# Designing a minibinder for a Sulfolobaceae tRNA intron endonuclease domain protein

The target is a tRNA intron endonuclease catalytic domain-containing protein from Sulfolobaceae.

Target sequence: MAENNDIDKFIVINDLKQRGKKGRISGKYIYLESGNRKYIIKTINENNKVNIREIEDFVSFSSKIDKESVIAIVDKYGDVSYYFLSEIKLNKKGE

Starting binder sequence: GIKDLELTFRPVRRKKGEPPTPEVKIVDFPDADGYTVRVEQTPPANPDDSFIFSNLRITVTEN

Folding the sequences together gives this model.
């Protein structure tokens, strides 16, 4: 049984290629340089659950390496939608 | 805690089989009582990023 993350990353790589962009899989994420911009891409399948810790870790990591944080959502039709994820804010009671 | 909440990210579509709209809907589990999840979507500022649908800002608030 293949891991969903691995299959989804290949779907995203192929989608980027169809858009004339060359992404590179490295560990958890896909890295892309296009124009004068550097992107780090987290792949999310629309049917999978993602905890907030994973999202926070991704945004924090992308900021540390000075890359634009992008989520790529793979839907059930195999289409990929891309969104900048510029901020995740957690407001705990009693802070 | 708040970091253990799980989210699902689903693109919004007008009709089955059509490309997604720029809007994304974030869905919590039913046991997210005591938390509010808000998603703000704004257009990307740079036209060179045309493959990007929007900028997302996610706020999770413990009620």
């Amino acid at each position: 049984m293949a891991e969903n993350n691995d299959i989804d990353k290949f779907i995203v790589i192929n989608d980027l290629k169809q858009r004339g962009k060359k992404g590179r899989i490295s560990g958890k994420y896909i890295y892309l340089e296009s124009g004068n911009r550097k992107y780090i891409i987290k792949t999310i399948n629309e049917n999978n659950k993602v905890n907030i810790r994973e999202i926070e870790d991704f945004v924090s990591f992308s900021s540390k390496i000075d890359k634009e944080s992008v989520i790529a959502i793979v839907d059930k039709y195999g289409d990929v939608s891309y969104y900048f994820l510029s901020e995740i804010k957690l407001n705990k009671k009693g802070e | 805690g708040i970091k253990d909440l799980e989210l699902t990210f689903r693109p919004v579509r007008r009709k089955k089989g059509e490309p997604p709209t720029p809007e994304v809907k974030i869905v919590d589990f039913p046991d997210a009582d005591g938390y509010t999840v808000r998603v703000e979507q704004t257009p990307p500022a740079n036209p060179d990023d045309s493959f990007i649908f929007s900028n997302l800002r996610i706020t999770v608030t413990e009620n």

All structures and binding outcomes here are computed predictions, and none comes from a laboratory measurement.

## The N-terminal loop and the strand edges

What happens when the binder's N-terminal loop takes the change E6D?

The mutant is predicted to bind about as tightly as the starting design, which remains the reference. Glu6 lies against the target's Lys49, Val50 and Asn51. The shorter Asp6 keeps the Lys49 contact, gives up Val50 and forms a hydrogen bond to Asn51, apparently an even trade.

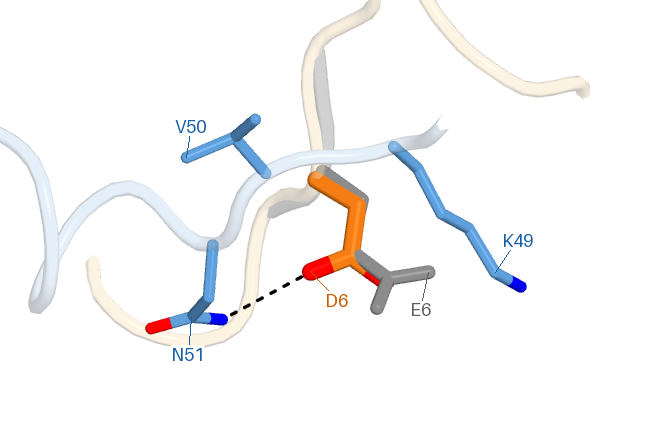
E6D beside the target's Lys49, Val50 and Asn51, with the old side chain gray, the new one orange and target residues blue. Throughout, dashed lines are the polar contacts of just the one model drawn; the text follows the consensus of the predictions, so the two can differ.

How does the binder fare with E6A and K16H in its loops and R57Q in strand 4?

Predicted binding is essentially unchanged, and the reference stays. Ala6 reaches only the target's Lys49, His16 loses the lysine's contact with target Tyr77, and Gln57 cannot make the arginine's salt bridge to target Glu87. Some nearby strand hydrogen bonds go too. The tolerance suggests that these three polar side chains contribute little.

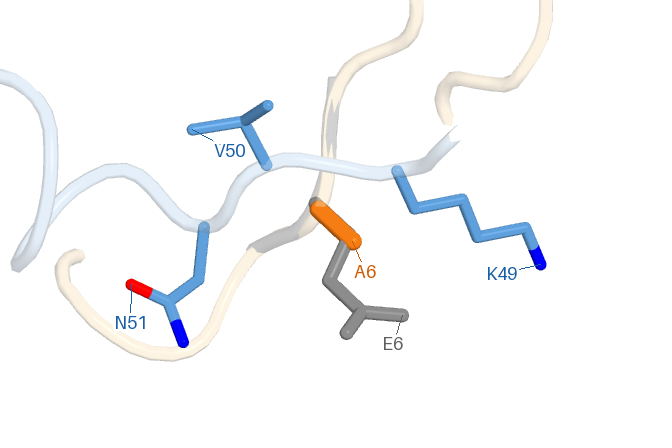
E6A with the target's Lys49, Val50 and Asn51.

What about the loop changes R13K and N46Q, together with I58E in strand 4?

This mutant is predicted to bind far more weakly and is dropped. Ile58 rests against the target's Leu85 and Ile88 while its backbone pairs with Glu87 and Lys89. Glu58 holds none of these, and the binder settles into a different position. Lys13 also loses the arginine's salt bridges to target Asp75 and Asp79, while Gln46 gains a backbone hydrogen bond to target Arg37. A charge facing a hydrophobic patch is a plausible cause, though the changes are not tested separately.

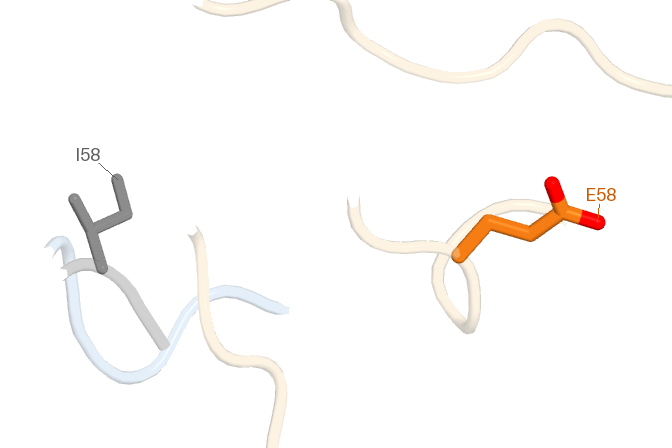
I58E with the old binder overlaid on the new pose, and no target residue near enough to draw.

Does reversing a charge in the N-terminal loop with K3D matter?

Predicted binding stays level, so Lys3 is retained. The lysine forms a salt bridge with the target's Glu56 and touches Arg53 and Leu90. Asp3 pairs with target Arg53 instead, while the binder's Asp4 loses its own bridge to that arginine. With both charges available on this part of the target, either sign seems able to find a partner.

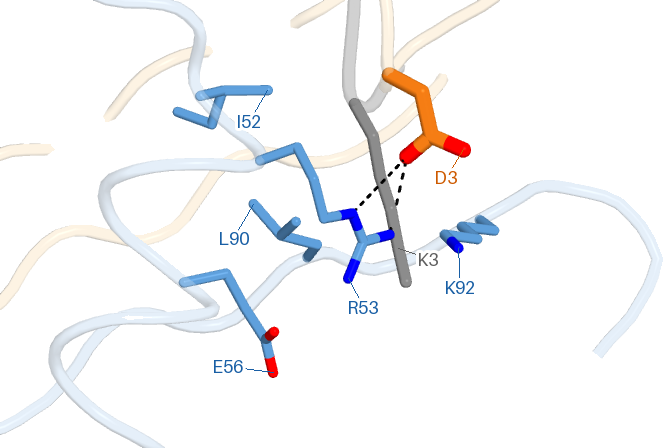
K3D among the target's Ile52, Arg53, Glu56, Leu90 and Lys92.

## Strand 2 and other contacts along the binder

What does P22V do in the binder's second strand?

The mutant is predicted to bind more tightly and becomes the reference. Pro22 only grazes the target's Tyr83, whereas Val22 sits against both Tyr83 and Ile73. Valine suits a strand and probably covers this hydrophobic surface better. Further along, the binder's Val27 and Asp28 gain contacts with target Lys49, the latter a salt bridge.

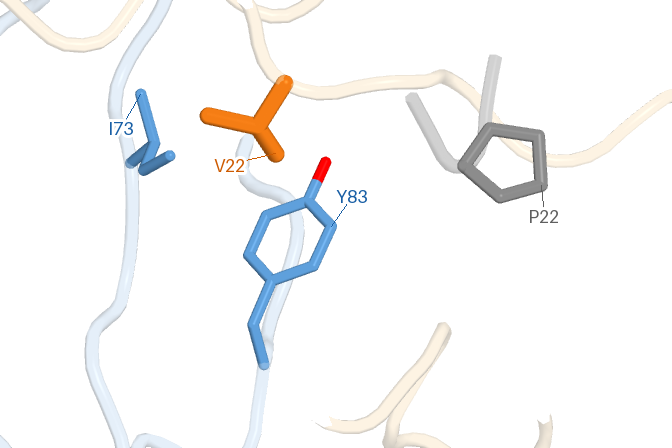
P22V near the target's Ile73 and Tyr83, with the old binder overlaid on the new pose.

How do L7R in strand 1, V27A in a loop and N55E in strand 4 work together?

They are predicted to make the binder bind more weakly, and none is kept. Arg7 preserves the leucine's backbone bond to target Val50 and its contact with target Ile52, but brings a charge beside that nonpolar residue. Ala27 no longer reaches target Lys49. Glu55 stays against target Phe84 and adds a hydrogen bond to Ser86. The binder's Phe9 and Leu56 also lose touch with target Ile71, so poorer hydrophobic packing may outweigh the new bond.

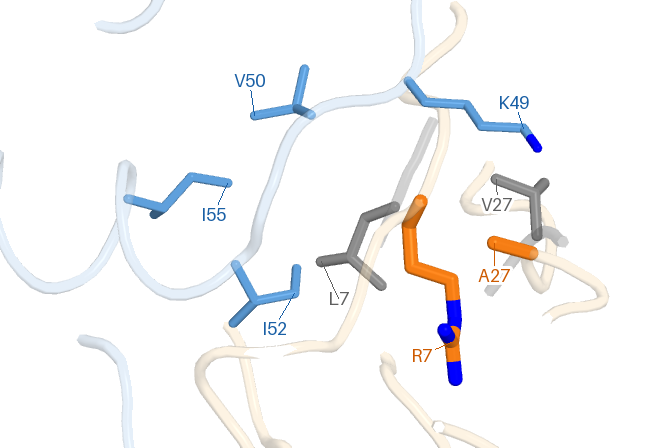
L7R and V27A with the target's Lys49, Val50, Ile52 and Ile55.

What comes of R10L, V22L and E62I, in strands 1, 2 and 4?

The prediction is that this mutant binds more weakly, leaving the reference in place. Leu10 makes fuller contact with target Glu46 than the arginine does, and Leu22 meets the same target residues as valine. Ile62 loses the glutamate's packing against target Lys93, although its backbone now bonds to that residue. The binder's N-terminal loop sheds several contacts as well. These shifts do not clearly explain the loss.

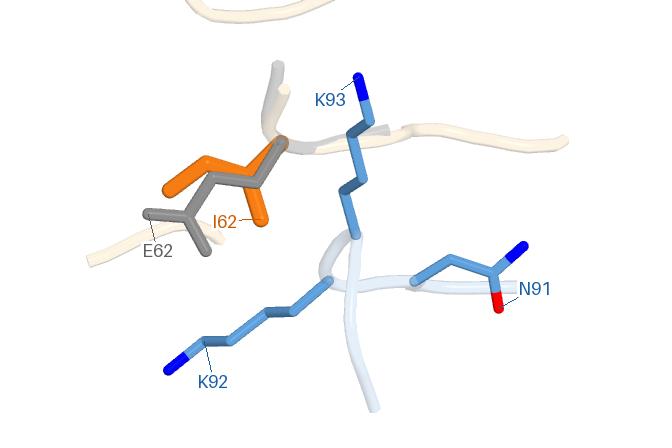
E62I beside the target's Asn91, Lys92 and Lys93.

How does K3D behave with Val22 in the binder?

It makes no real difference to predicted binding and is not adopted. Asp3 trades the lysine's salt bridge with target Glu56 for one with target Lys92. It also sits close to the like charge of Glu56, so attraction and repulsion may roughly cancel.

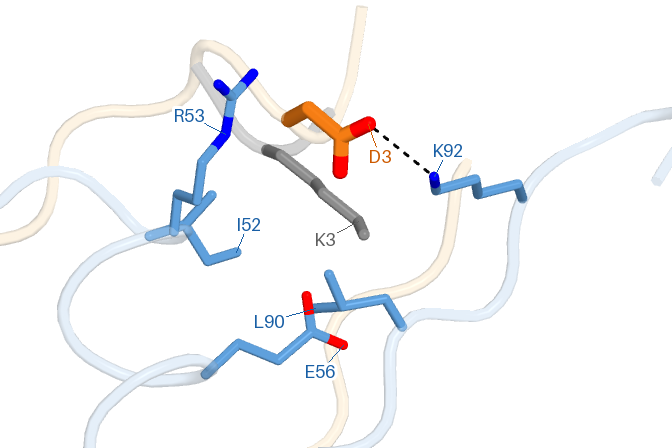
K3D near the target's Arg53, Glu56, Leu90 and Lys92.

## The surface around the target's Tyr83, and the N-terminal loop

What is the effect of S54F, in the loop just before strand 4?

With this change the binder is predicted to bind more tightly, and the mutant takes over as the reference. Ser54 offers only a backbone hydrogen bond to target Phe84. Phe54 keeps that bond and lays its ring against target Tyr83, which also gains a hydrogen bond to the backbone of binder Pro20. Covering more of the tyrosine with a nonpolar side chain is the likely benefit.

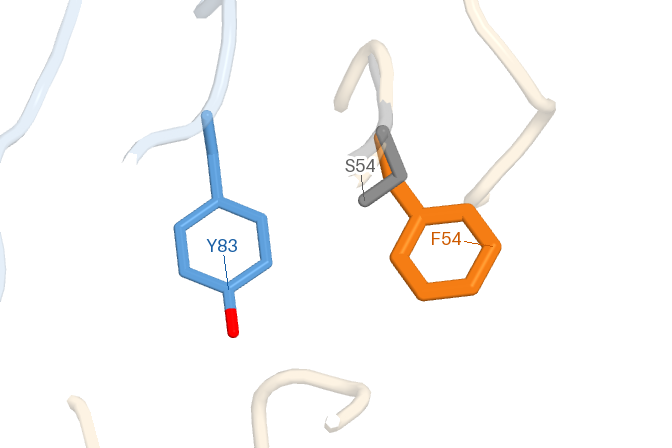
S54F next to the target's Tyr83.

And F53S, one position earlier in the same loop?

Predicted binding holds steady, and the reference is unchanged. Ser53 loses the phenylalanine's contact with target Ser81 but still touches Tyr83 and bonds to the backbone of Tyr82. This position appears to work mainly through its main chain, with little need for a ring.

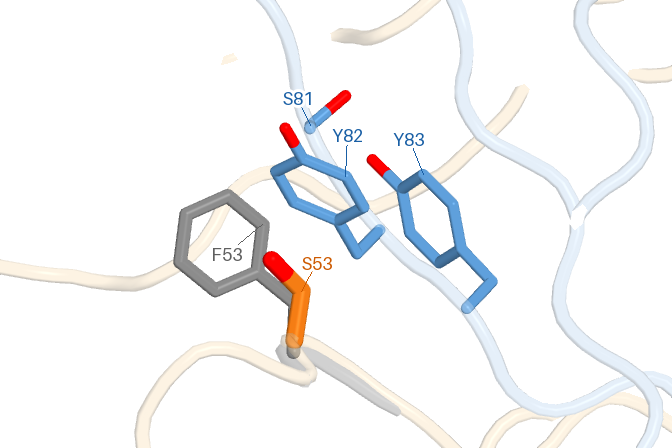
F53S with the target's Ser81, Tyr82 and Tyr83.

What if the loop changes K3D, E6D and F53S are combined?

The combination is predicted to bind much like the reference and is set aside. Asp3 loses the salt bridge to target Glu56 and sits near its like charge, but makes a backbone hydrogen bond with Arg53. Asp6 keeps the salt bridge that Glu6 now makes with target Lys49 and adds a hydrogen bond to Asn51. Ser53 again preserves the backbone link to target Tyr82.

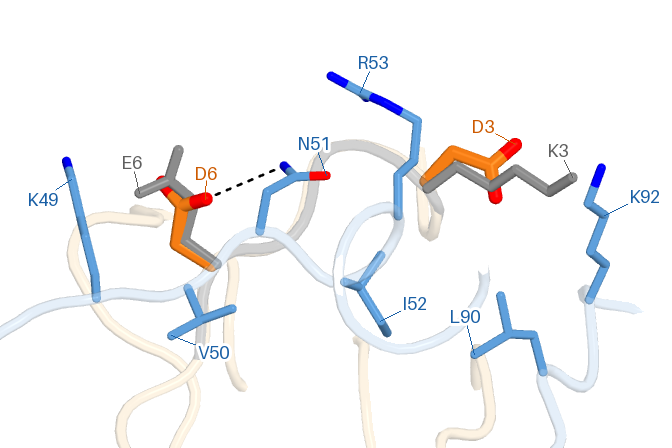
K3D and E6D along the target's Lys49 to Arg53, with Leu90 and Lys92.

What does E6D do alone on this reference?

The mutant is predicted to bind neither more tightly nor more weakly, so Glu6 stays. Both acids form a salt bridge with target Lys49, and aspartate turns a simple contact with target Asn51 into a hydrogen bond. Such a bond may gain little over bonding to water.

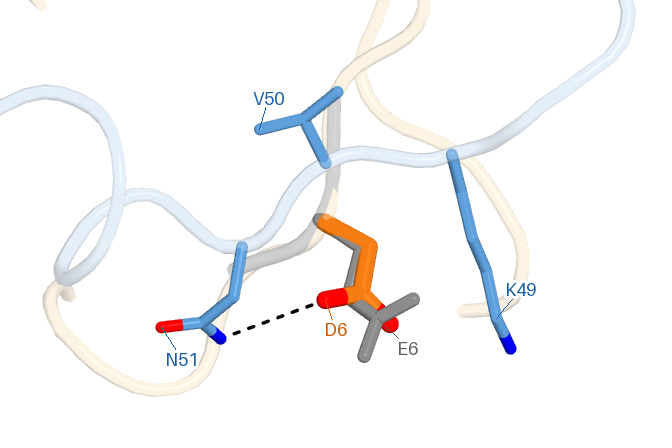
E6D facing the target's Lys49, Val50 and Asn51.

## Strand 4 and the flanking loops

How does the binder respond to F54W in the loop, with L56R and V60Q in strand 4?

It is predicted to bind far more weakly, and the changes are discarded. Trp54 touches the target's Tyr82 and Tyr83 but loses the backbone bond to Phe84. Arg56 still meets Tyr83, without the leucine's backbone bonds to target Phe84 and Ser86. Gln60 loses the valine's contacts with target Ile52 and Leu90, and its pairing with Lys89 and Asn91. The binder moves on the target. Polar groups at two hydrophobic sites probably unseat the strand, though the bulkier tryptophan could contribute.

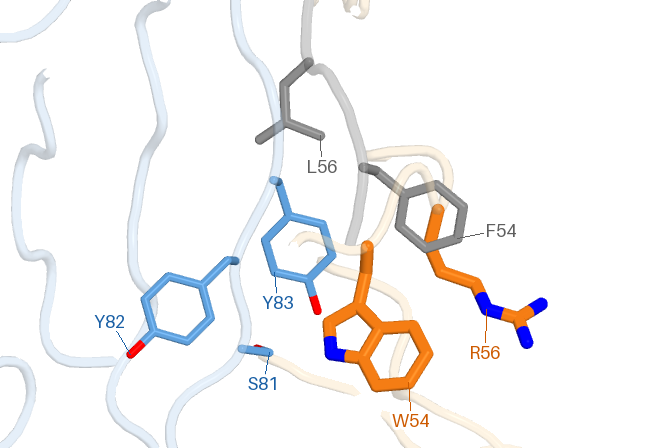
F54W and L56R near the target's Ser81, Tyr82 and Tyr83, with the old binder overlaid on the new pose.

What follows from D4E in the N-terminal loop, V22S in strand 2 and I58L in strand 4?

This mutant is also predicted to bind far more weakly and goes no further. Glu4 keeps the salt bridge to target Arg53. Ser22 replaces the valine's packing against target Ile73 and Tyr83 with a backbone hydrogen bond to Tyr83. Leu58 preserves the strand pairing and the contact with target Ile88, but misses Leu85. Thinner nonpolar coverage at both sites could explain the drop, although no single change can be blamed.

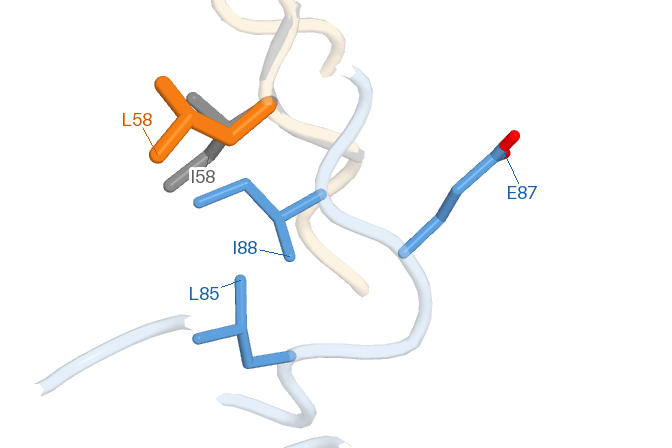
I58L beside the target's Leu85, Glu87 and Ile88.

Does K3D alone act differently with Phe54 in the binder?

No, predicted binding is again about the same, and the reference stands. Asp3 gives up the lysine's contacts with target Arg53 and Leu90 and lies near Glu56 with no salt bridge of its own. The lysine's bridge therefore seems dispensable.

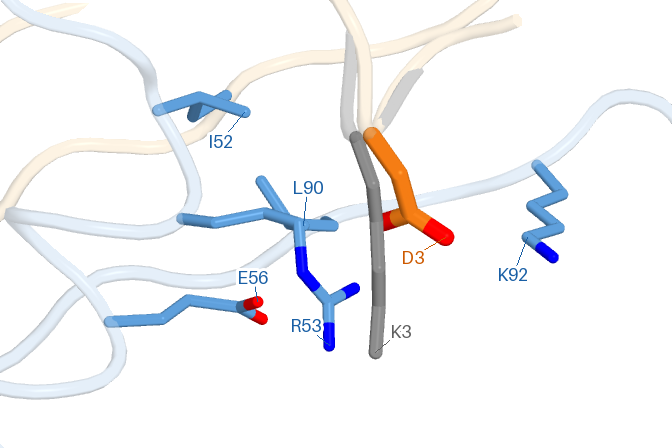
K3D with the target's Arg53, Glu56, Leu90 and Lys92.

What about I2L, near the tip of the N-terminal loop?

The mutant is predicted to bind on a par with the reference, so Ile2 remains. Leu2 keeps the contacts with target Leu90 and Lys92 and adds Asn91. Either nonpolar shape appears to fit.

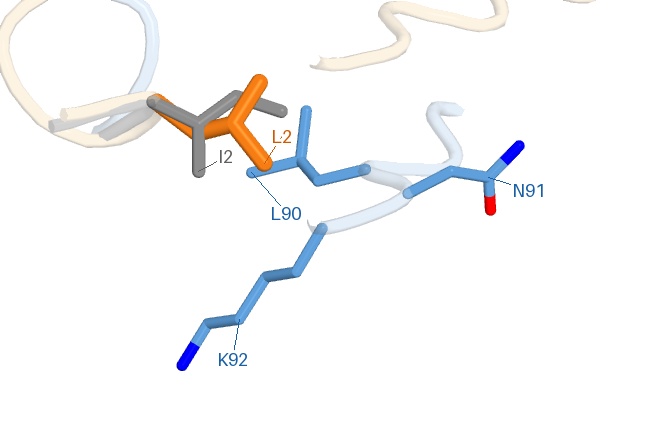
I2L against the target's Leu90, Asn91 and Lys92.

## Loop and strand positions facing hydrophobic patches

What happens when the loop changes E6D, F51W and F53S come together?

The mutant is predicted to bind more tightly, and all three changes enter the reference. Phe51 sits among the target's Lys21, Leu32, Tyr39 and Tyr82, and the larger Trp51 keeps these neighbors while also reaching Leu16. Asp6 adds its hydrogen bond to target Asn51, and Ser53 keeps the backbone bond to Tyr82. E6D and F53S are each neutral alone, which hints at a better-filled pocket, but F51W is never tested by itself.

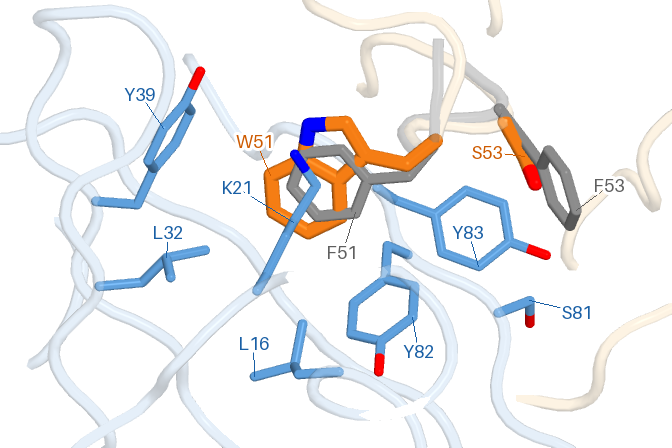
F51W and F53S with the target's Leu16, Lys21, Leu32, Tyr39 and Ser81 to Tyr83.

How do the loop changes K3E, W51F and S53K compare with that reference?

The binder is now predicted to bind more weakly, so they are not kept. Glu3 exchanges the salt bridge to target Glu56 for one to Lys92 and lies near Glu56's like charge. Phe51 picks up target Arg19 but loses Tyr39. Lys53 only brushes target Tyr82, without the serine's backbone bond, and binder Asp49 loses its salt bridge to target Arg37. A less well seated loop is a reasonable reading, but the changes cannot be separated.

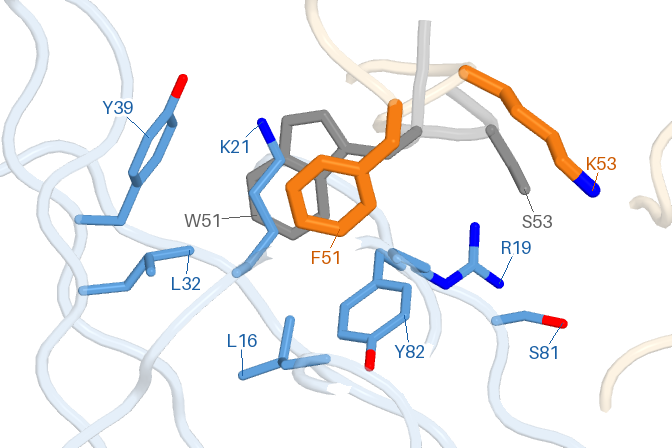
W51F and S53K near the target's Leu16, Arg19, Lys21, Leu32, Tyr39, Ser81 and Tyr82.

What does F9W do in the binder's first strand?

Predicted binding is about equal, and Phe9 stays. The phenylalanine contacts the target's Ile44, Ile55, Ile71 and Ile73, and Trp9 meets all but Ile71. This patch seems to accept the larger ring without rewarding it.

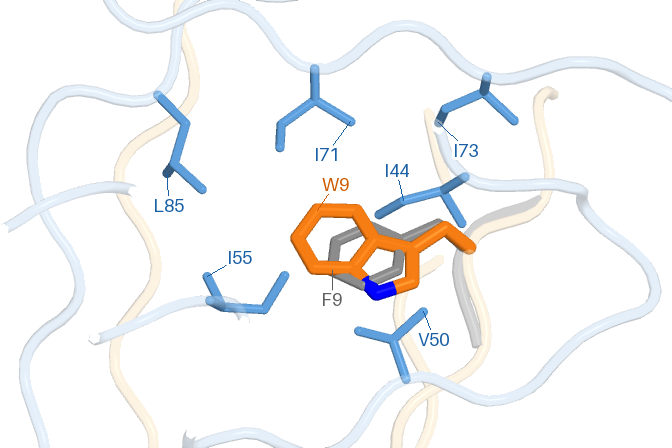
F9W among the target's Ile44, Val50, Ile55, Ile71, Ile73 and Leu85.

## What the target asks of a binder

The best design carries E6D, P22V, F51W, F53S and S54F. It is predicted to bind far more tightly than the starting design, with a confidently modelled interface.

Final binder sequence: GIKDLDLTFRPVRRKKGEPPTVEVKIVDFPDADGYTVRVEQTPPANPDDSWISFNLRITVTEN

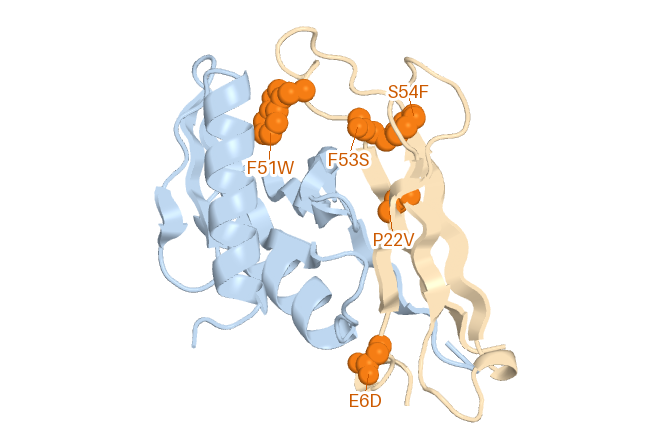
The final complex, with the target pale blue, the binder pale orange and side chains that differ from the start as orange spheres.

The predictions favor backbone pairing supported by hydrophobic side chains. Binder residues 53 to 62 pair with the target from Tyr82 to Asn91, while Leu5 and Leu7 bond to target Ile52 and Val50. Binder Leu56, Ile58 and Val60 are best left as they are, since every mutant altering them is predicted to bind far more weakly, though always with other changes present.

The clearest predicted gains come from nonpolar cover around the target's Tyr83 and Ile73, supplied by binder Val22 and Phe54. The favored design also has Trp51 in the pocket lined by target Leu16, Leu32, Tyr39 and Tyr82, and an aromatic ring at binder position 9 on the isoleucine cluster.

Binder positions 2, 3, 6 and 53 tolerate several of the changes tried, and their side-chain polar contacts seem to count for little. The predictions argue against charged or polar side chains at binder positions 7, 22, 56, 58 and 60, and against changes that break the backbone pairing, although that evidence comes from combined mutants.